The target is shikimate kinase from Fulvivirga.

Target sequence: MDLSNRIILIGMPGSGKTTLGKELSEWMNLPFFDLDDLIESKEEKTIQQIFGQEGEDAFREMEASTLEGFCNSHNKFVLAAGGGTPCYYNNLELMNANAKTIYLDVSAEALFERMNKTAVEKRPLFKNENVLDKIKSLIESRRPFYEKAKHRLMSDSISVEDISGILKEESHRK

Starting minibinder sequence: MKFKIKISDSFSDEEAFKELYELYLKARKEFKEAKKNGEDVDELREEFYELKDMFSLFFAILYMQ

Here is the predicted structure of the unmutated complex.
């Protein structure tokens, strides 16, 4: 299987997987997919409705099933995976077998700052240090999974050029 | 829809989440309707993706393992 046209972005929510994934897909002339959107379309419910009505365990099962079905039915893609996706079942192993995986490793502090960014005239004041500590705790629990991605970009300002540069370097080594 | 600023630790987080969720749902609906209608979606997509990123992080730290 040629993996050169099969890209999966992983990382914390807020790391830019969807925005950078869409930009990368345009740069590479590949179709873009977002795993959460695929789940919502398949279930005809929002992620929040699934959690509220069926619970997290049910969502994770739907997530794993949708990921596997996607990888088996698509030849070319840039896929933005959900923040927790790599941490459940054999999902990370499946991703690595089916795609070039890239971990967007954005710091907790940058994620917190992005979360404080708001529309226009009024900003929520997220001065609660508890929120930053929760982000740090979640990163620590997920890092053992994220680190198993084929590529890791440690930057608070990741660009499409950073991603394309890594993919070009891999190509030259082969 | 605009956020109202809350400063209370426990209620602030949950109320900020609900306000962000409503903004996310509005942006999602506007983007999906525009896309279905064949409209130019570039600006709506950017707004939706930014709100999705922010909301998804809040949702994860409040409700996910």
């Amino acid at each position: 299987m040629d993996l050169s046209n099969r890209i999966i972005l992983i990382g914390m929510p807020g790391s830019g997987k969807t925005t950078l994934g869409k930009e990368l897909s345009e740069w590479m002339n590949l179709p873009f997919f977002d795993l959460d959107d695929l789940i919502e379309s398949k279930e005809e419910k929002t992620i929040q409705q699934i959690f509220g009505q069926e619970g997290e365990d049910a969502f994770r099962e739907m997530e794993a099933s949708t990921l596997e079905g996607f990888c088996n039915s698509h030849n070319k893609f840039v896929l933005a995976a959900g923040g927790g996706t790599p941490c459940y079942y054999n999902n990370l192993e499946l991703m690595n077998a089916n795609a070039k995986t890239i971990y967007l490793d954005v710091s907790a502090e940058a994620l917190f700052e992005r979360m404080n960014k708001t529309a226009v005239e009024k900003r929520p004041l997220f001065k609660n240090e508890n929120v930053l500590d929760k982000i740090k705790s979640l990163i620590e629990s997920r890092r053992p999974f994220y680190e198993k991605a084929k590529h890791r970009l440690m930057s608070d300002s990741i660009s499409v050029e950073d991603i394309s540069g890594i993919l070009k370097e891999e190509s030259h080594r082969k | 829809m605009k956020f109202k600023i809350k400063i209370s630790d426990s209620f602030s987080d949950e109320e900020a989440f609900k306000e962000l969720y409503e903004l996310y749902l509005k942006a999602r609906k506007e983007f999906k309707e525009a896309k279905k209608n064949g409209e130019d979606v570039d600006e709506l997509r950017e707004e939706f993706y930014e709100l999705k990123d922010m909301f998804s992080l809040f949702f994860a730290i409040l409700y996910m393992q």

Every structure and every verdict on binding here is computed, and nothing has been measured.

What happens when the binder's second helix receives M54N/F55Q/L62D? Predicted binding is essentially unchanged. Asn54 lies against the target's Met115 as methionine did, Gln55 trades packing on the target's Gln48 for a hydrogen bond, and Asp62 turns a glancing contact with the target's Lys134 into a salt bridge. These polar contacts bring no net gain, so the starting design remains the baseline.

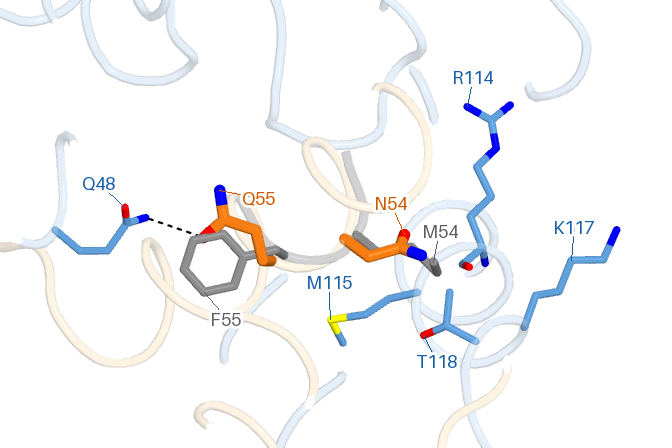
M54N and F55Q near the target's Gln48 and Met115, with old side chains gray, new ones orange and target residues blue. Each close-up shows one of several predicted models, with close polar atoms joined by dashes; some don't hold up in repeat predictions, and the text doesn't count them.

How does K6S/D9S/A60G fare? The calculation disfavors it. Binder loop positions 6 and 9 have no steady target contact before or after. Gly60 loses alanine's faint touch on the target's Pro13, and binder Leu57 leaves the target's Leu111. Glycine may loosen the second helix, though its effect is not isolated.

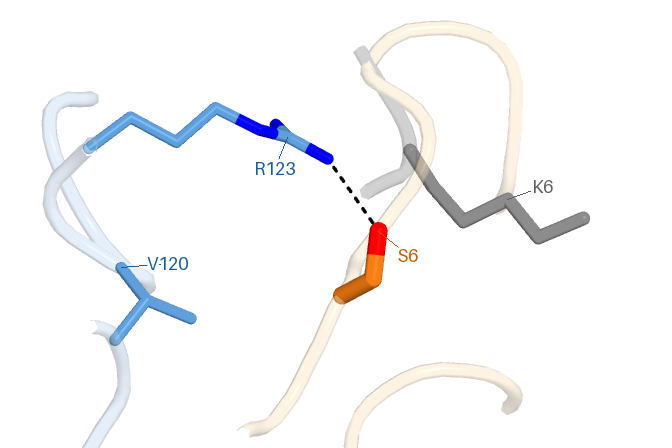
K6S near the target's Val120 and Arg123, with the old binder laid onto the new pose.

What about D13E/D53E/I61P? Predicted binding is far weaker, and no reliable complex emerges. In the baseline, binder Asp13 hydrogen-bonds to the target's Asn128, Asp53 sits against its Gly14, and Ile61 packs on its Lys134 and Ile135. Proline tends to break helices, making it a plausible cause, but the longer glutamates could also fit poorly.

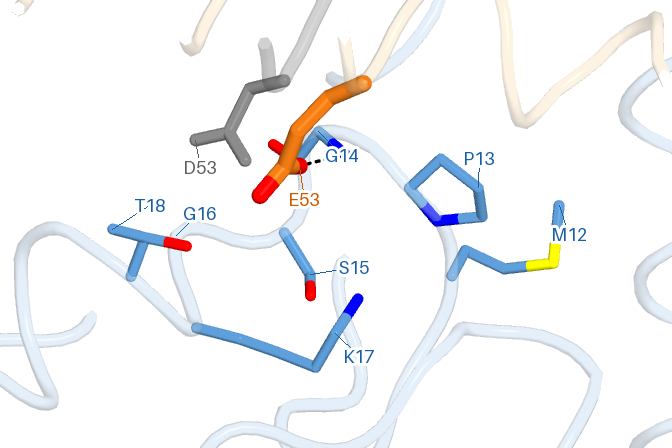
D53E beside the target's Gly14, Ser15 and Gly16.

What does R45Y/L57W/A60M do? The predicted effect is strongly negative, with no trustworthy pose to inspect. Binder Arg45 ordinarily rests on the target's Lys22, while Leu57 nestles among the target's Pro13, Leu111, Met115 and Ile135. Tryptophan there, with methionine replacing the small Ala60 a turn away, may overfill the site.

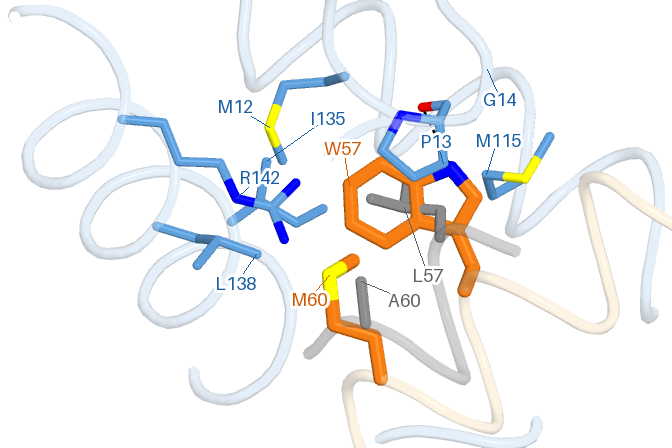
L57W and A60M among the target's Pro13, Met115, Ile135 and Leu138.

Where does F3M/D9E/F58Y land? It is about level by the score, and the baseline stays. In the binder's loop, Met3 gives up phenylalanine's contact with the target's Thr118, and position 9 remains unengaged. Tyr58 packs on the target's Met115 and Phe126 just as phenylalanine did, so the added hydroxyl appears tolerated.

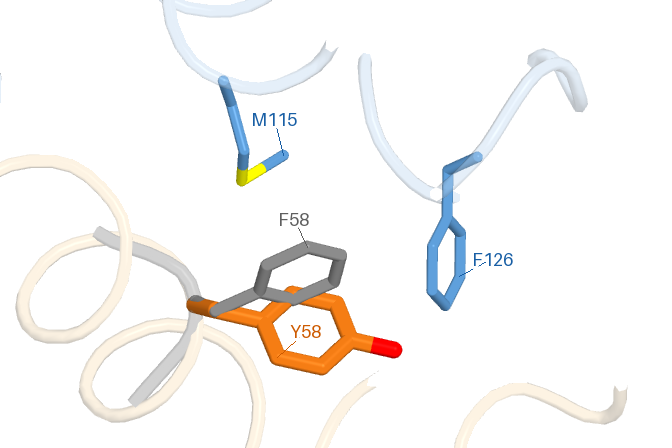
F58Y with the target's Met115 and Phe126.

How does the calculation treat D13L/M54L/L57T? This variant is a poorer predicted binder. Leu13 exchanges the hydrogen bond to the target's Asn128 for packing on its Phe126 and Val131, and Leu54 reaches its Thr118 as well as Met115. Thr57 hydrogen-bonds to the target backbone at Pro13 and Gly14 but abandons Leu111, Met115 and Ile135. That lost hydrophobic packing may outweigh the gains.

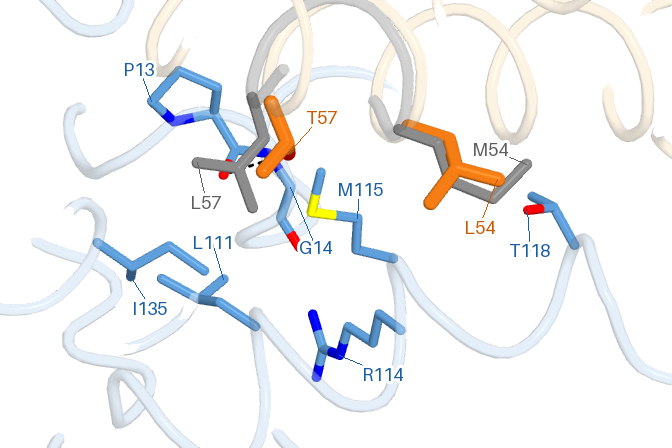
L57T and M54L with the target's Pro13, Gly14, Met115 and Thr118.

What follows from K2A/F3N/F59I? Predicted binding is weaker, and the pose shifts. Binder position 2 has no steady partner either way, but Asn3 loses the target's Thr118, and Ile59 loses its Gln48 and Phe51. Binder Met64 also leaves that Phe51. Removing aromatic rings from separate patches probably leaves the binder less well anchored.

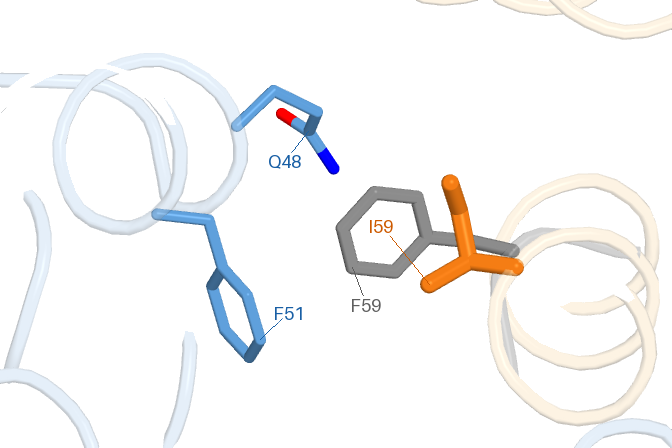
F59I near the target's Gln48 and Phe51.

What is the result of S8T/D13F/M64E? The calculation favors it, and it becomes the baseline. Thr8 only grazes the target's Glu121, while Phe13, on the first helix, replaces a hydrogen bond with packing on the target's Met115 and Val131. Glu64 keeps methionine's contact with the target's Phe51 and adds salt bridges to its Arg60 and Arg142, a natural match for an acid. Binder Asp53 also gains hydrogen bonds to the target backbone at Gly14 and Gly16. No single mutation can claim the credit.

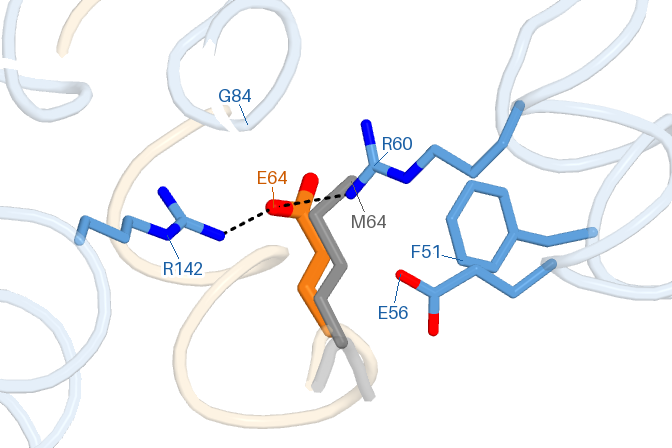
M64E with the target's Phe51, Arg60 and Arg142.

And F48Y/F58Y/Q65P? Predicted binding is stronger, so these mutations are carried forward. Tyr48 turns a faint contact with the target's Asp37 into a hydrogen bond. Tyr58 keeps the target's Met115, adds its Phe126 and hydrogen-bonds to its Thr118. Terminal Pro65 settles on the target's Glu56, which glutamine only brushed. F58Y appeared earlier in a neutral step, without that hydrogen bond, so any benefit may depend on context.

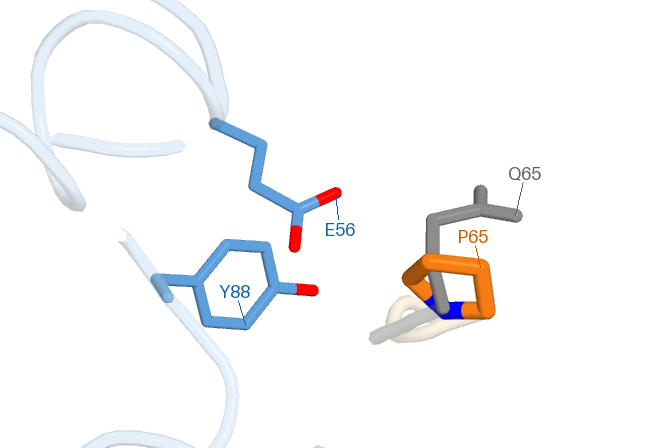
Q65P beside the target's Glu56 and Tyr88.

How does K52Q/Y58W/A60V compare? It is inferior by the score. Gln52 forfeits lysine's salt bridges to the target's Asp34 and Asp37. Trp58 keeps the target's Met115 but swaps Phe126 for Leu125 and loses the Thr118 hydrogen bond, while Val60 presses on the target's Leu138. Removing a positive charge from an acidic patch is one likely cost.

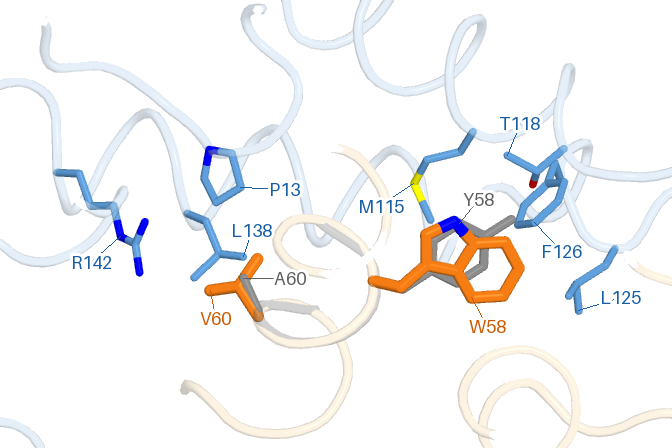
Y58W and A60V with the target's Met115, Thr118, Leu125 and Leu138.

What comes of I7L/S12T/Y49I? The predicted effect is negative. In the binder's loop, Leu7 loses isoleucine's packing on the target's Ala119, Glu121 and Leu125, and position 12 stays marginal. On the second helix, Ile49 touches the target's Thr18 and Thr19 but misses Lys22 and Phe32, which tyrosine reached. Shape and reach seem to matter beyond hydrophobicity alone.

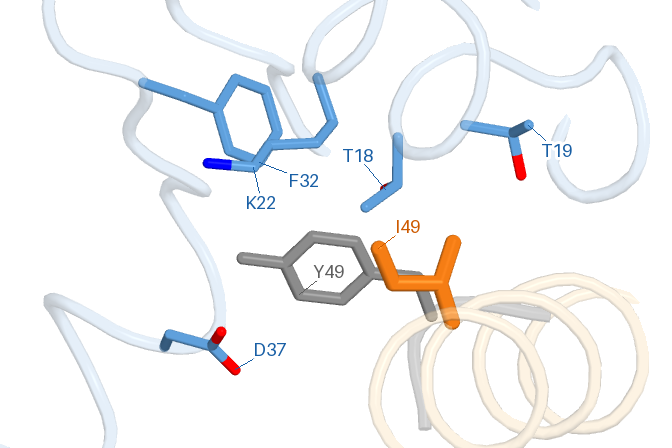
Y49I with the target's Thr18, Thr19, Lys22 and Phe32.

What should we expect from A16Q/Y48V/L57Q? It is a much poorer predicted binder. Gln16 merely skims the target, like the alanine before it, and Val48 loses the hydrogen bond to the target's Asp37. Gln57 stays against the target's Pro13 and Met115 but drops Leu111, placing an amide in largely nonpolar surroundings. Together with the tryptophan and threonine variants, this suggests that leucine suits the site in both size and character.

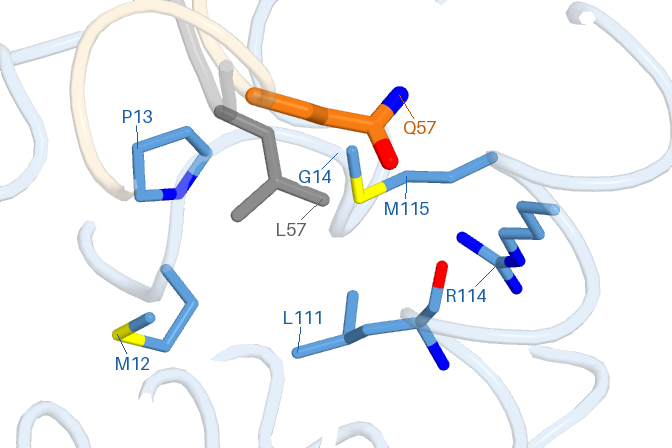
L57Q among the target's Pro13, Gly14, Leu111 and Met115.

What does K4Q/D9N/R28Y change? Predicted binding weakens. Gln4 loses lysine's hydrogen bond to the target's Lys117 backbone and its packing on Thr118 and Val120. Asn9 gives up a salt bridge with the target's Arg123, though it also relieves a like-charge approach to Glu121. Tyr28, on the first helix, cannot replace arginine's salt bridge to the target's Glu40. Lost charge pairing could explain the decline.

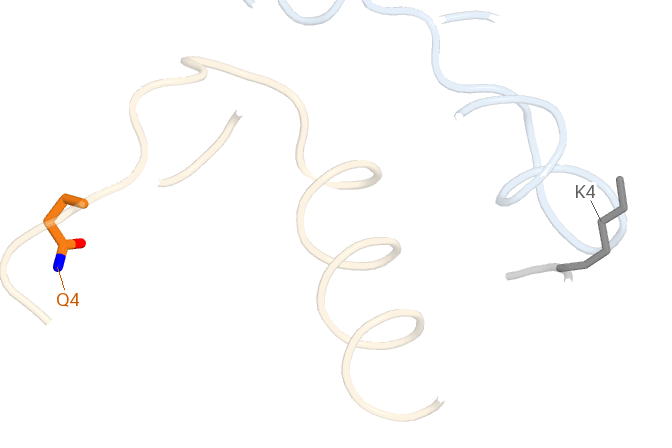
K4Q, with the old binder laid onto the new pose and no target residue close enough to draw.

How is I5V/E14V/F59L judged? It is strongly disfavored by the calculation. Val5 loses isoleucine's packing on the target's Thr118 but keeps their backbone pairing and extends it to Val120. Binder position 14 has no steady contact either way, and Leu59 retains the target's Gln48 and Phe51 while adding Ile47. These modest contact changes do not explain so large a drop.

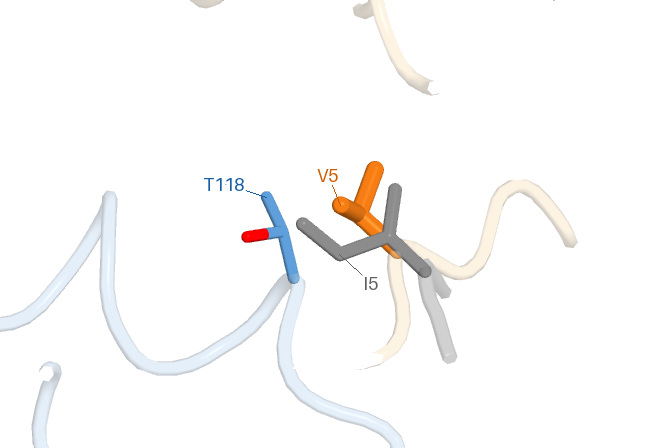
I5V beside the target's Thr118.

What happens with T8Q/R28H/K52R? The variant is inferior by the score. Gln8 loses a backbone hydrogen bond with the target's Glu121, and His28 loses the salt bridge to its Glu40. Arg52 preserves the bridges to the target's Asp34 and Asp37, though not the packing on Asp36. Both replacements of binder Arg28 accompany a decline, hinting that its long, charged side chain is useful.

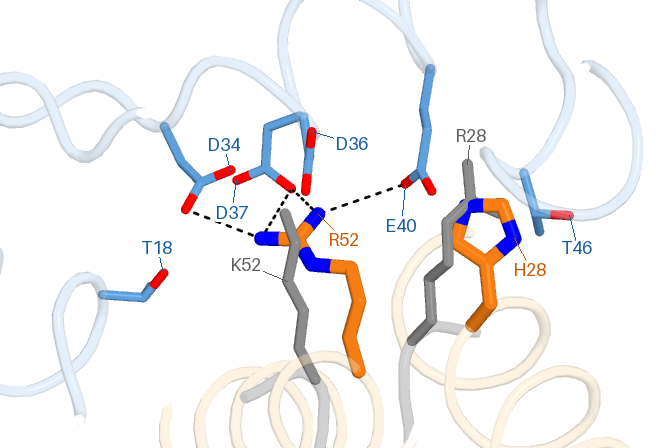
K52R and R28H with the target's Asp34, Asp37 and Glu40.

What does Y24F/K32L/F55V bring? The predicted effect is positive, and it becomes the baseline. On the first helix, Phe24 brushes the target's Thr46 and Gln48 instead of Glu40, and position 32 remains without a steady partner. Val55 barely meets the target's Gln48, like the phenylalanine it replaces. Binder Arg28 gains packing on the target's Thr46, but binder Lys4 loses its hydrogen bond and Tyr58 leaves the target's Phe126. The contacts offer no clear explanation for the gain.

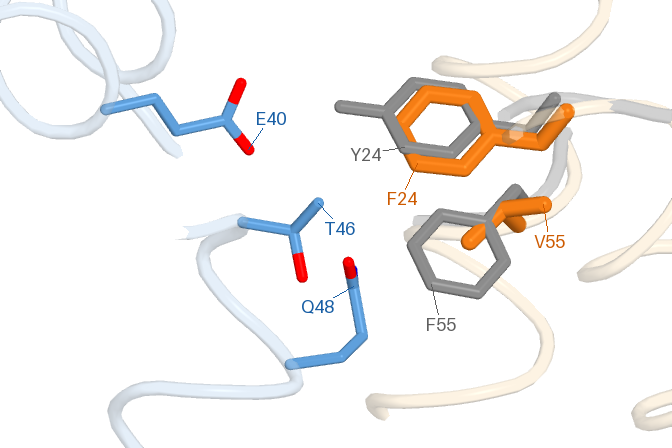
Y24F and F55V near the target's Glu40, Thr46 and Gln48.

This design is the best overall and a far better predicted binder than the start, with a confidently modelled interface. It carries S8T/D13F/Y24F/K32L/F48Y/F55V/F58Y/M64E/Q65P.

Final sequence: MKFKIKITDSFSFEEAFKELYELFLKARKEFLEAKKNGEDVDELREEYYELKDMVSLYFAILYEP

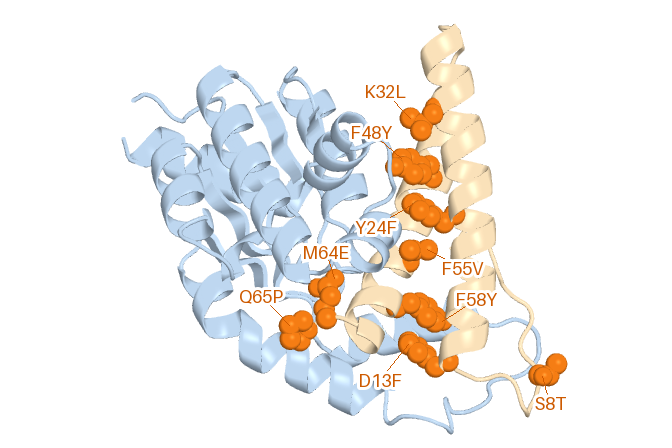
The whole final complex, with the target pale blue, the binder pale orange and side chains that differ from the start as orange spheres.

So what does this target want? Although no mutation was tested alone, the predictions favor a hydrophobic center around the target's Met115, supplied by binder Phe13, Leu57, Tyr58 and Ile61. They also favor aromatic rings at binder position 59, against the target's Gln48 and Phe51, and at 49, against its Thr18, Lys22 and Phe32.

Around that center, they favor matched polar groups: binder Lys52 and Tyr48 at the target's Asp34 and Asp37 patch, Arg28 at its Glu40, Glu64 at its Arg60 and Arg142, and Asp53 at its Gly14 and Gly16 backbone. Binder Ile5 and Ile7 help hold the N-terminal loop along the target's Thr118 to Val120.

The predictions argue against polar or oversized residues at binder position 57, replacing Ala60, putting proline within the second helix, removing the rings at 48, 49 or 59, and neutralizing Arg28 or Lys52.